Researcher: The target is a transcriptional regulator from Ignatzschineriaceae, possibly just one domain of it.

Target sequence: MQLSKFTDLGIRVLLLLSGTTDKTLTIADVADRLSVSKNHLTKIVHFMSKQKWVSTIRGKNGGIQLANSPESYKVGYLIRVLEESLHTNHGIVNCHTPRCVLTPACRLPFLLNAAMNQFYSHLDQYSLQDILSYPIEHIIPLKIN

Starting minibinder: SDDDWFDDEFFADPLFNEYAQRAQNVVDARARDDDGDDDDDDDAWDEFWAILDEYDDEKERRS

Predicted complex (target, then binder):
């Protein structure tokens, strides 16, 4: 099982911003550091701004920063919202295309959803603050141009 | 193997790309007319994000 590329990018953006909360990064800075196109980054920043997770800051080249402290972002919540935004929510299994003859008797969707709720609930014990063992600037020097 | 970023359903959005291109054009046009006044940069980026808010309204109307 693998998280979507969209979710992976969203989490990486939030982690990068969480390590630089005393600074505003530009869209160009973030795109360069994460090796993604500005267009893809713009789309995910737009989505996260609508979620109130990030703020777009007025100024030269357009800056972005976390809207709240890193410890306020629960990991299970973040991943759930990002994953659910990609899918119009057909569930973990698709019982409709093609339609499964076992559907009236099958409990598999219920059991899988229960397991996923435990997965997210477990991750909600952690925040963005908990994901990095030490500050980003101790691992990779941040370049400010 | 291929880069699946471009095949992701979220990123394959022609309507968004149209609005994002319009927004980028505003910022690029202000950079070309820039005579060193930083206040113009603030207005350009405000319009950039406002154009993307128009995308949200248009997407909602079509859904």
């Amino acid at each position: 099982m693998q998280l979507s590329k969209f979710t992976d990018l969203g989490i990486r953006v939030l982690l990068l911003l969480s390590g630089t909360t005393d600074k505003t990064l530009t869209i160009a800075d973030v795109a360069d550091r994460l090796s993604v196109s500005k267009n893809h980054l713009t789309k995910i920043v737009h989505f996260m701004s609508k979620q109130k997770w990030v703020s777009t800051i007025r100024g030269k080249n357009g800056g972005i920063q976390l809207a709240n402290s890193p410890e306020s972002y629960k990991v299970g919540y973040l991943i759930r919202v990002l994953e659910e935004s990609l899918h119009t929510n057909h569930g973990i299994v698709n019982c409709h295309t093609p339609r499964c003859v076992l559907t009236p008797a099958c409990r598999l969707p219920f059991l899988l959803n229960a397991a996923m709720n435990q997965f997210y609930s477990h991750l909600d014990q952690y925040s963005l603050q908990d994901i990095l063992s030490y500050p980003i600037e101790h691992i990779i020097p941040l370049k400010i141009n | 193997s291929d880069d699946d970023w471009f095949d992701d359903e979220f990123f394959a959005d022609p309507l968004f790309n149209e609005y994002a291109q319009r927004a980028q054009n505003v910022v690029d046009a202000r950079a070309r007319d820039d005579d060193g006044d930083d206040d113009d940069d603030d207005d350009a980026w405000d319009e950039f994000w406002a154009i993307l808010d128009e995308y949200d309204d248009e997407k909602e109307r079509r859904s």

Modeller: Every structure and outcome here is what a prediction model expects, and real binding may differ.

Researcher: The first variant swaps the binder's Phe16 to Trp, Asp42 to Ala, Trp45 to Gln and Asp56 to Thr. What happens?

Modeller: Predicted binding is stronger, and this becomes the working design. In the first helix, Trp16 keeps phenylalanine's packing against the target's Thr42, Lys43 and His46, and adds a hydrogen bond to Asn39, which its ring NH makes possible. In the second helix, Gln45 replaces Asp42 as the partner of the target's Gly59 backbone, while Ala42 rests against Arg58. Thr56 gives up a hydrogen bond to His46 and a salt bridge to Lys50. No single swap can take the credit.

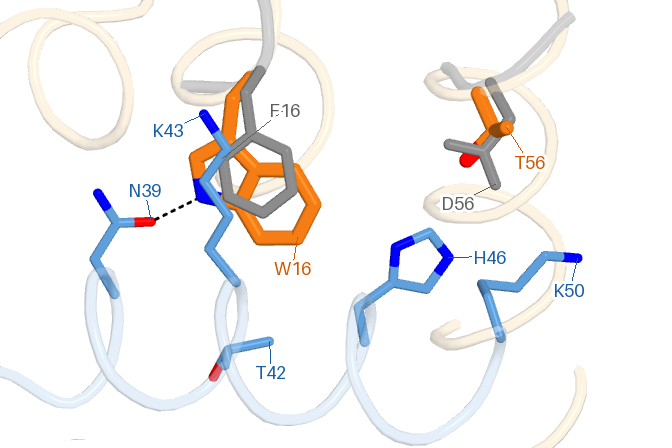
Phe16 to Trp and Asp56 to Thr near target Asn39, Thr42, Lys43, His46 and Lys50, with old side chains gray, new ones orange and target residues blue. Dashes in these pictures mark polar contacts in a single prediction; the text counts only contacts that most of the models share.

Researcher: What about Asp4 to Pro, in the binder's opening loop?

Modeller: Predicted binding is about the same, so Asp4 stays. The aspartate has no lasting contact, whereas Pro4 makes a backbone hydrogen bond to the target's Lys5. The binder's Asp3 also reaches target Val36 and Ser37, without apparent benefit.

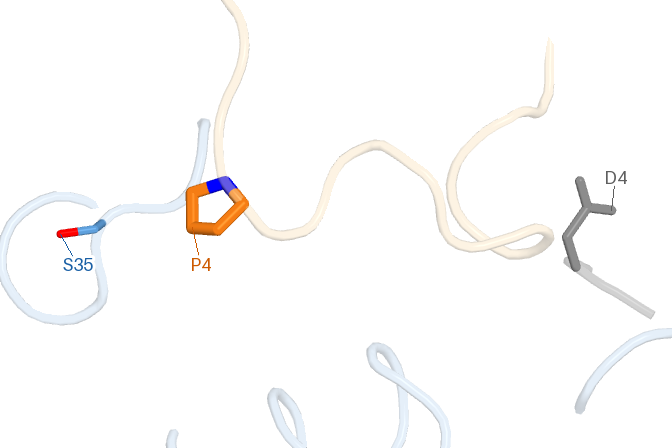
Asp4 to Pro near target Ser35, with the old binder overlaid on the new pose.

Researcher: And Phe10 to Trp, Trp16 to Leu, Ala20 to His and Asp46 to Gln?

Modeller: Predicted binding is much weaker, with no reliable placement of the binder, so these are dropped. In the working design, Phe10 nestles against the target's Phe6, Lys43 and Leu86, and Ala20 only grazes Asn39. Tryptophan might crowd the first site, leucine cannot supply Trp16's side-chain hydrogen bond, and glutamine lacks the charge for Asp46's salt bridge to target Arg58. Any of these could contribute.

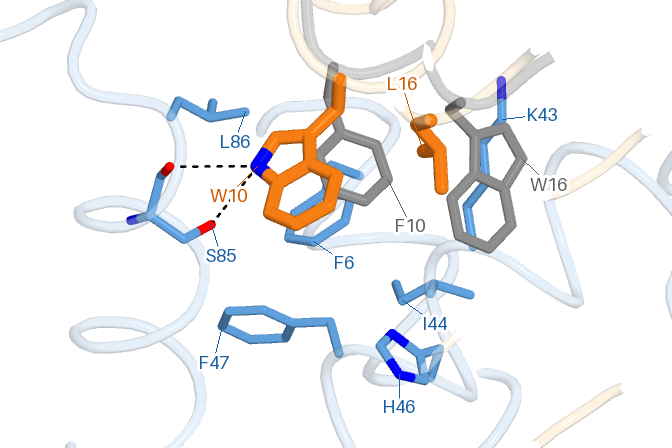
Phe10 to Trp and Trp16 to Leu among target Phe6, Lys43, Ile44, His46, Phe47 and Leu86.

Researcher: How do Phe6 to Met, Asp43 to Val, Gln45 to Leu and Asp53 to Pro fare?

Modeller: They make predicted binding far weaker and leave the complex uncertain, so none is kept. The binder's Phe6 has no steady partner here, but the other residues do: Asp43 pairs with target Arg58, Gln45 with the Gly59 backbone, and Asp53 with His46 and Lys50. Nonpolar side chains cannot make those bonds, and proline may also disrupt the second helix.

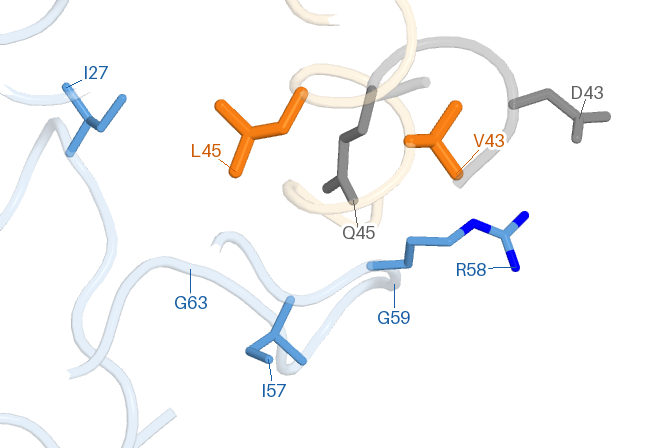
Gln45 to Leu and Asp43 to Val, overlaid on the earlier pose near target Ile27, Arg58 and Gly59.

Researcher: What does Asp53 to Ala do alone?

Modeller: It weakens predicted binding, so Asp53 stays. Its carboxylate hydrogen-bonds to the target's His46 and forms a salt bridge with Lys50, while alanine merely brushes His46. The binder's Thr56 picks up contacts with both, but a neutral side chain seems a poor substitute for an acid here.

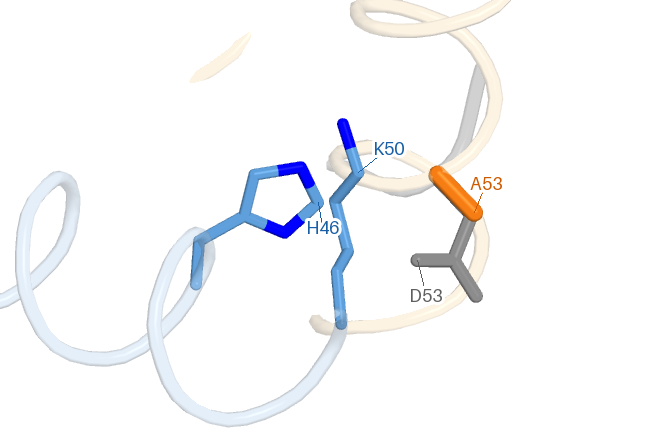
Asp53 to Ala beside target His46 and Lys50.

Researcher: Suppose we swap Gln45 to Trp, the starting residue.

Modeller: There is little change in predicted binding, and Gln45 remains. Tryptophan trades the hydrogen bond to the target's Gly59 for packing against Asn61 and Gly62. This target loop seems to accept either, which suggests that the first variant's gain owed more to its other swaps.

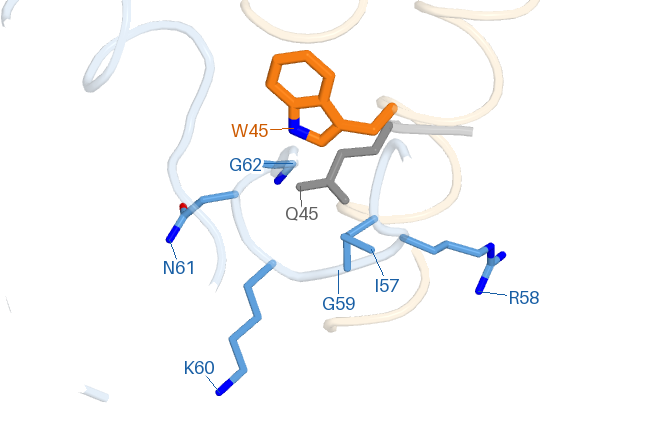
Gln45 to Trp along the target stretch from Ile57 to Gly62.

Researcher: What about Ala20 to Tyr, in the first helix?

Modeller: The model expects stronger binding, and Tyr20 joins the working design. Alanine hardly reaches the target's Asn39, but the tyrosine ring lies against both Asn39 and Thr42. The binder's Tyr55 also comes to rest on target Lys43. The larger side chain probably covers helix surface that alanine leaves open.

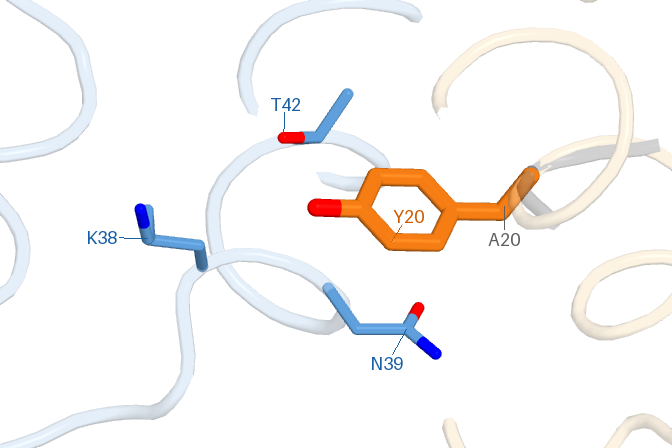
Ala20 to Tyr beside target Lys38, Asn39 and Thr42.

Researcher: And the binder's Phe6 to Leu?

Modeller: Predicted binding holds about level, so Phe6 is retained. Its ring touches the target's His40 in this design, while leucine finds no regular partner. A salt bridge from binder Asp38 to target Lys60 also disappears. Neither contact appears to count for much.

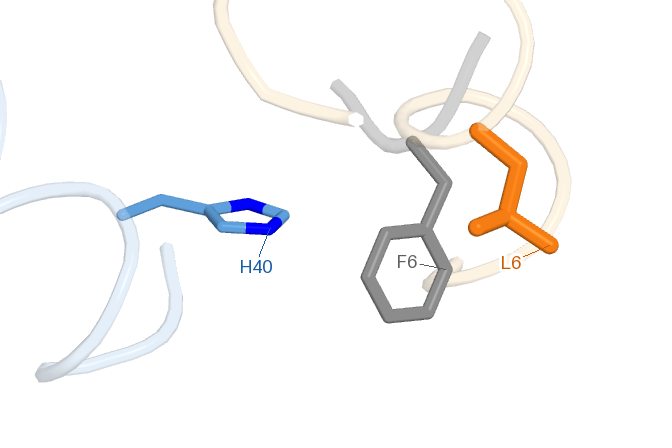
Binder Phe6 to Leu near target His40.

Researcher: How does Asp41 to Leu do, in the second helix?

Modeller: Stronger binding is predicted, so Leu41 is carried forward. Aspartate scarcely meets the target's Lys60, whereas leucine packs against it, and the binder's Gln45 gains contact with Arg58. Lysine has a long hydrocarbon stem beneath its charge, which may explain why a nonpolar neighbour serves better than an acid here.

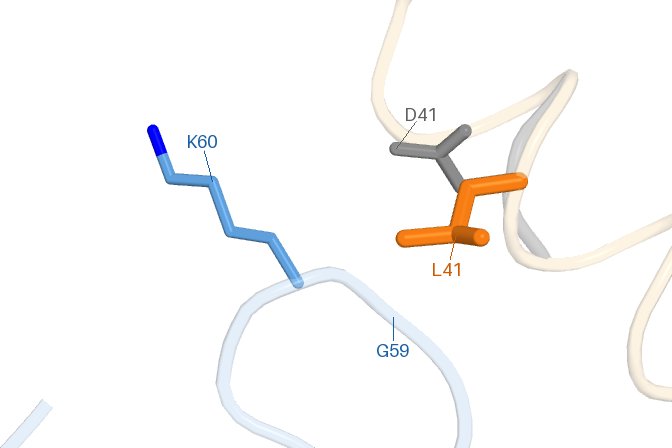
Asp41 to Leu beside target Gly59 and Lys60.

Researcher: What of Phe10 to Met, Gln45 to Ile, Asp46 to Glu and Tyr55 to Ile?

Modeller: Predicted binding falls sharply, with no trustworthy pose, and the working design stands. The swaps remove the ring that sits by the target's Phe6 and Leu86, the side chain that bonds to Gly59, and the ring on Lys43. Glu46 keeps its charge but is longer, which could upset the pairing with Arg58. Their separate effects are unknown.

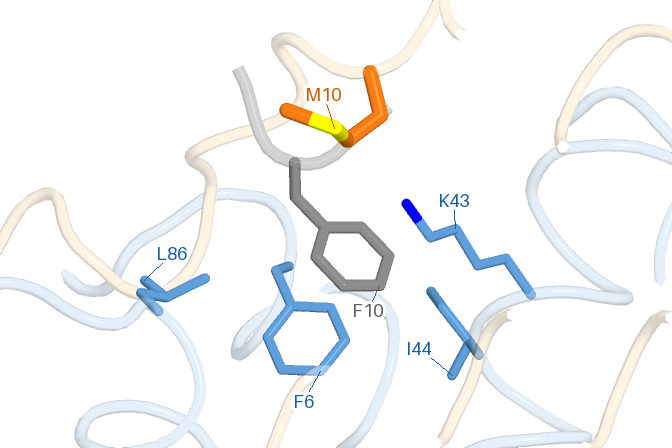
Phe10 to Met, overlaid on the earlier pose among target Phe6, Lys43, Ile44 and Leu86.

Researcher: And Trp16 to Gln, Ala42 to Trp, Trp49 to Leu and Leu52 to Ser?

Modeller: Far weaker binding is predicted, without a dependable complex, so all are discarded. Trp16, Trp49 and Leu52 together cover the target helix around Thr42, Lys43 and His46, with Trp49 also reaching Ile27 and Thr56. Shrinking them plausibly strips away much of that packing, while Trp42 could crowd the target's Arg58.

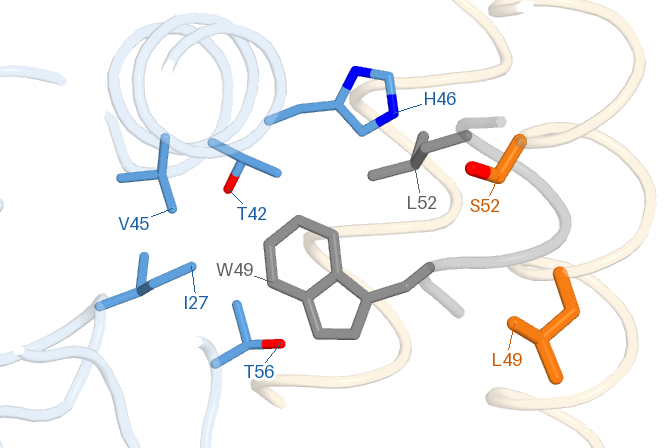
Trp49 to Leu and Leu52 to Ser, overlaid on the earlier pose near target Ile27, Thr42, Val45, His46 and Thr56.

Researcher: Does the binder's Asp8 to Glu change anything?

Modeller: Predicted binding is essentially unchanged, and Asp8 stays. Aspartate only skims the target's Lys5. The longer glutamate lies along Ser4, Lys5 and Phe6 and hydrogen-bonds to the backbone there, so the contacts don't explain the flat result.

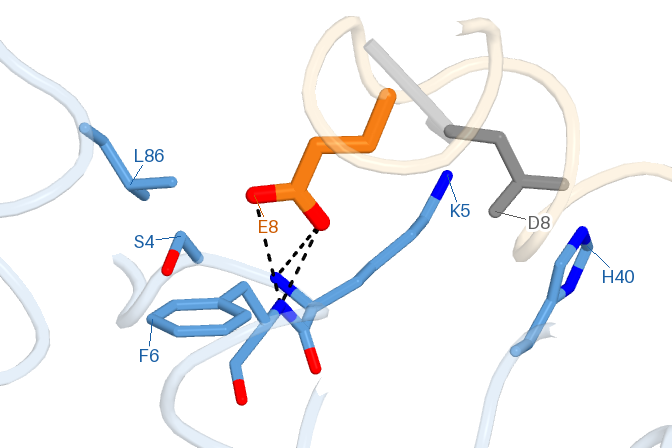
Binder Asp8 to Glu near target Ser4, Lys5 and Phe6.

Researcher: What about Asp2 to Ala, Asp7 to Asn, Leu41 to Ala and Tyr55 to Phe?

Modeller: Predicted binding is weaker, so we keep the working design. Ala2 and Asn7 lose their hold on the target's Ser37 and Lys5 respectively, and Ala41 barely reaches Lys60. Phe55 still lies on Lys43. This fits the earlier benefit of Leu41, though the loop swaps may share the cost.

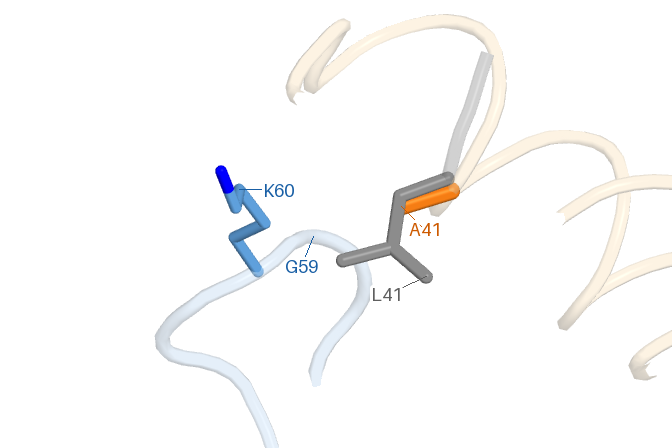
Leu41 to Ala beside target Gly59 and Lys60.

Researcher: And Trp49 to Met by itself?

Modeller: The prediction is for weaker binding, and Trp49 is kept. Its broad ring spans the target's Ile27, Thr42, His46 and Thr56, while methionine just grazes His46. The salt bridge from binder Asp43 to target Arg58 goes too. Being hydrophobic seems insufficient here without tryptophan's size and shape.

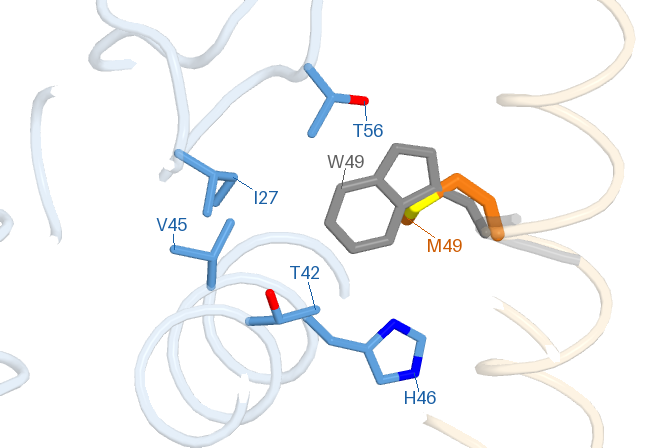
Trp49 to Met among target Ile27, Thr42, Val45, His46 and Thr56.

Researcher: How about the binder's Phe6 to Ser?

Modeller: Predicted binding hardly moves, so the swap is left out. Phenylalanine now only brushes the target's Lys5, and serine only brushes His40. The binder's Asp3 gains contacts with Val36, Ser37 and His40. Together with the leucine variant, this suggests that position 6 needs no ring.

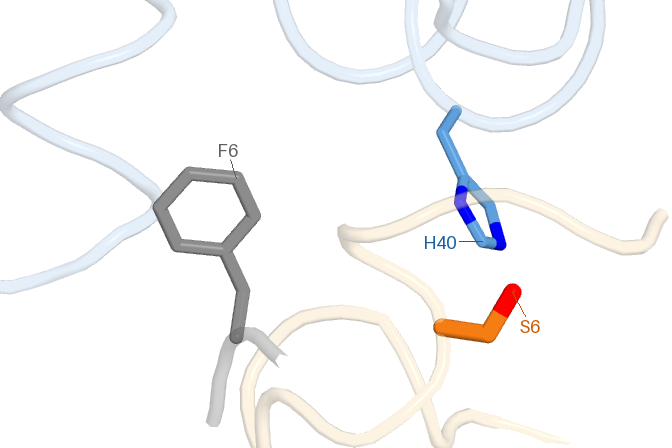
Binder Phe6 to Ser near target His40, with the old binder overlaid on the new pose.

Researcher: What if Asp4 to Pro and Phe6 to Ser come with Glu9 to Pro and Ala29 to Glu?

Modeller: Together they strengthen predicted binding and give the new working design. Pro4 makes its backbone bond to the target's Lys5, Ser6 lightly touches His40, and binder Asp3 engages Val36 and Ser37. Much the same appeared with the single swaps, which brought no gain, and positions 9 and 29 have no steady target contact before or after. The prolines might stiffen the loop usefully, but the contacts don't establish a cause.

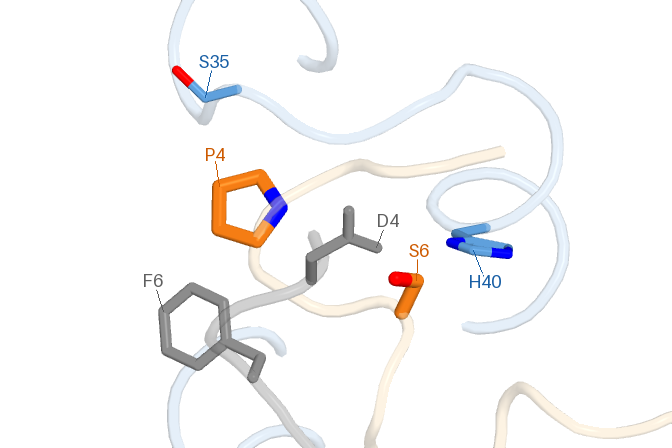
Phe6 to Ser and Asp4 to Pro near target Ser35 and His40, with the old binder overlaid on the new pose.

Researcher: And Phe11 to Leu, Gln45 to Tyr, Phe48 to Asn and Trp49 to Thr?

Modeller: Predicted binding is much weaker, and none is adopted. Leu11 still meets the target's His40 and Ile44 but loses Leu9. Tyr45 packs against Arg58 and Gly59 without glutamine's hydrogen bond. Asn48 lets go of Thr42, and Thr49 of Thr42, His46 and Thr56. Given the methionine result, losing Trp49 probably contributes.

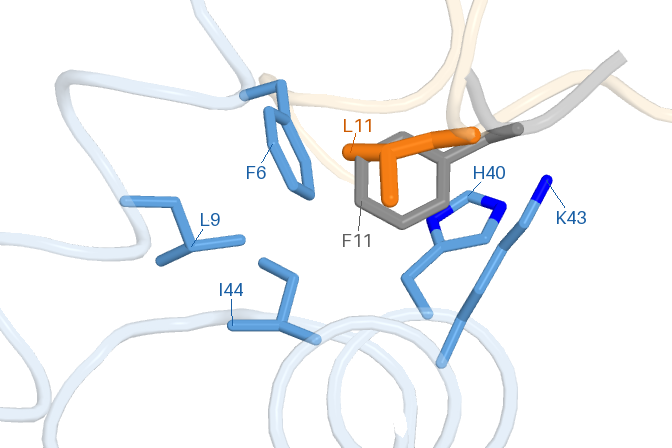
Phe11 to Leu among target Phe6, Leu9, His40, Lys43 and Ile44.

Researcher: Which design is best overall?

Modeller: The one carrying Pro4, Ser6, Pro9, Trp16, Tyr20, Glu29, Leu41, Ala42, Gln45 and Thr56. Its predicted binding is far stronger than the starting design's, with a confidently modelled interface.

Final sequence: SDDPWSDDPFFADPLWNEYYQRAQNVVDERARDDDGDDDDLADAQDEFWAILDEYTDEKERRS

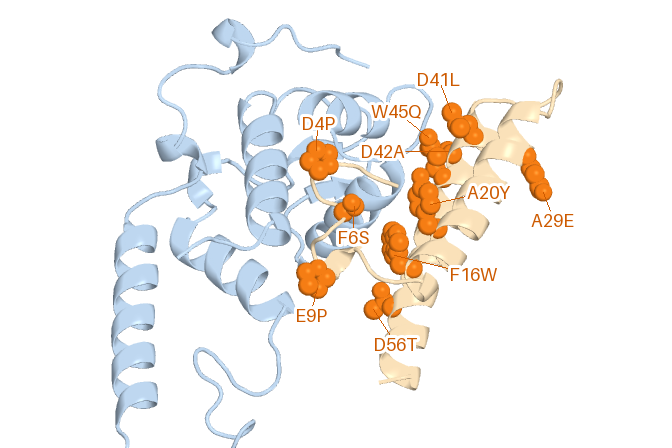
The final complex, with the target pale blue, the binder pale orange and side chains that differ from the start as orange spheres.

Researcher: So what does this target want from a binder?

Modeller: The predictions favor large rings along the target helix from Asn39 to His46. Single swaps support the binder's Trp49 and Tyr20, with Trp16 and Phe48 packing alongside. The binder's Phe10 and Phe11 cover the hydrophobic patch of target Phe6, Leu9, Ile44 and Leu86, though they and positions 16 and 48 were only changed in groups.

Around that core, the predictions favor an acid at binder position 53 for the target's His46 and Lys50, and leucine at 41 against Lys60. Binder Asp43 and Asp46 pair with target Arg58, but neither was tested alone. Position 45 accepts glutamine or tryptophan, and loop positions 4, 6 and 8 tolerate the swaps tried. The predictions argue against shrinking Trp49, removing Asp53's charge, or replacing several packing residues and salt bridges at once.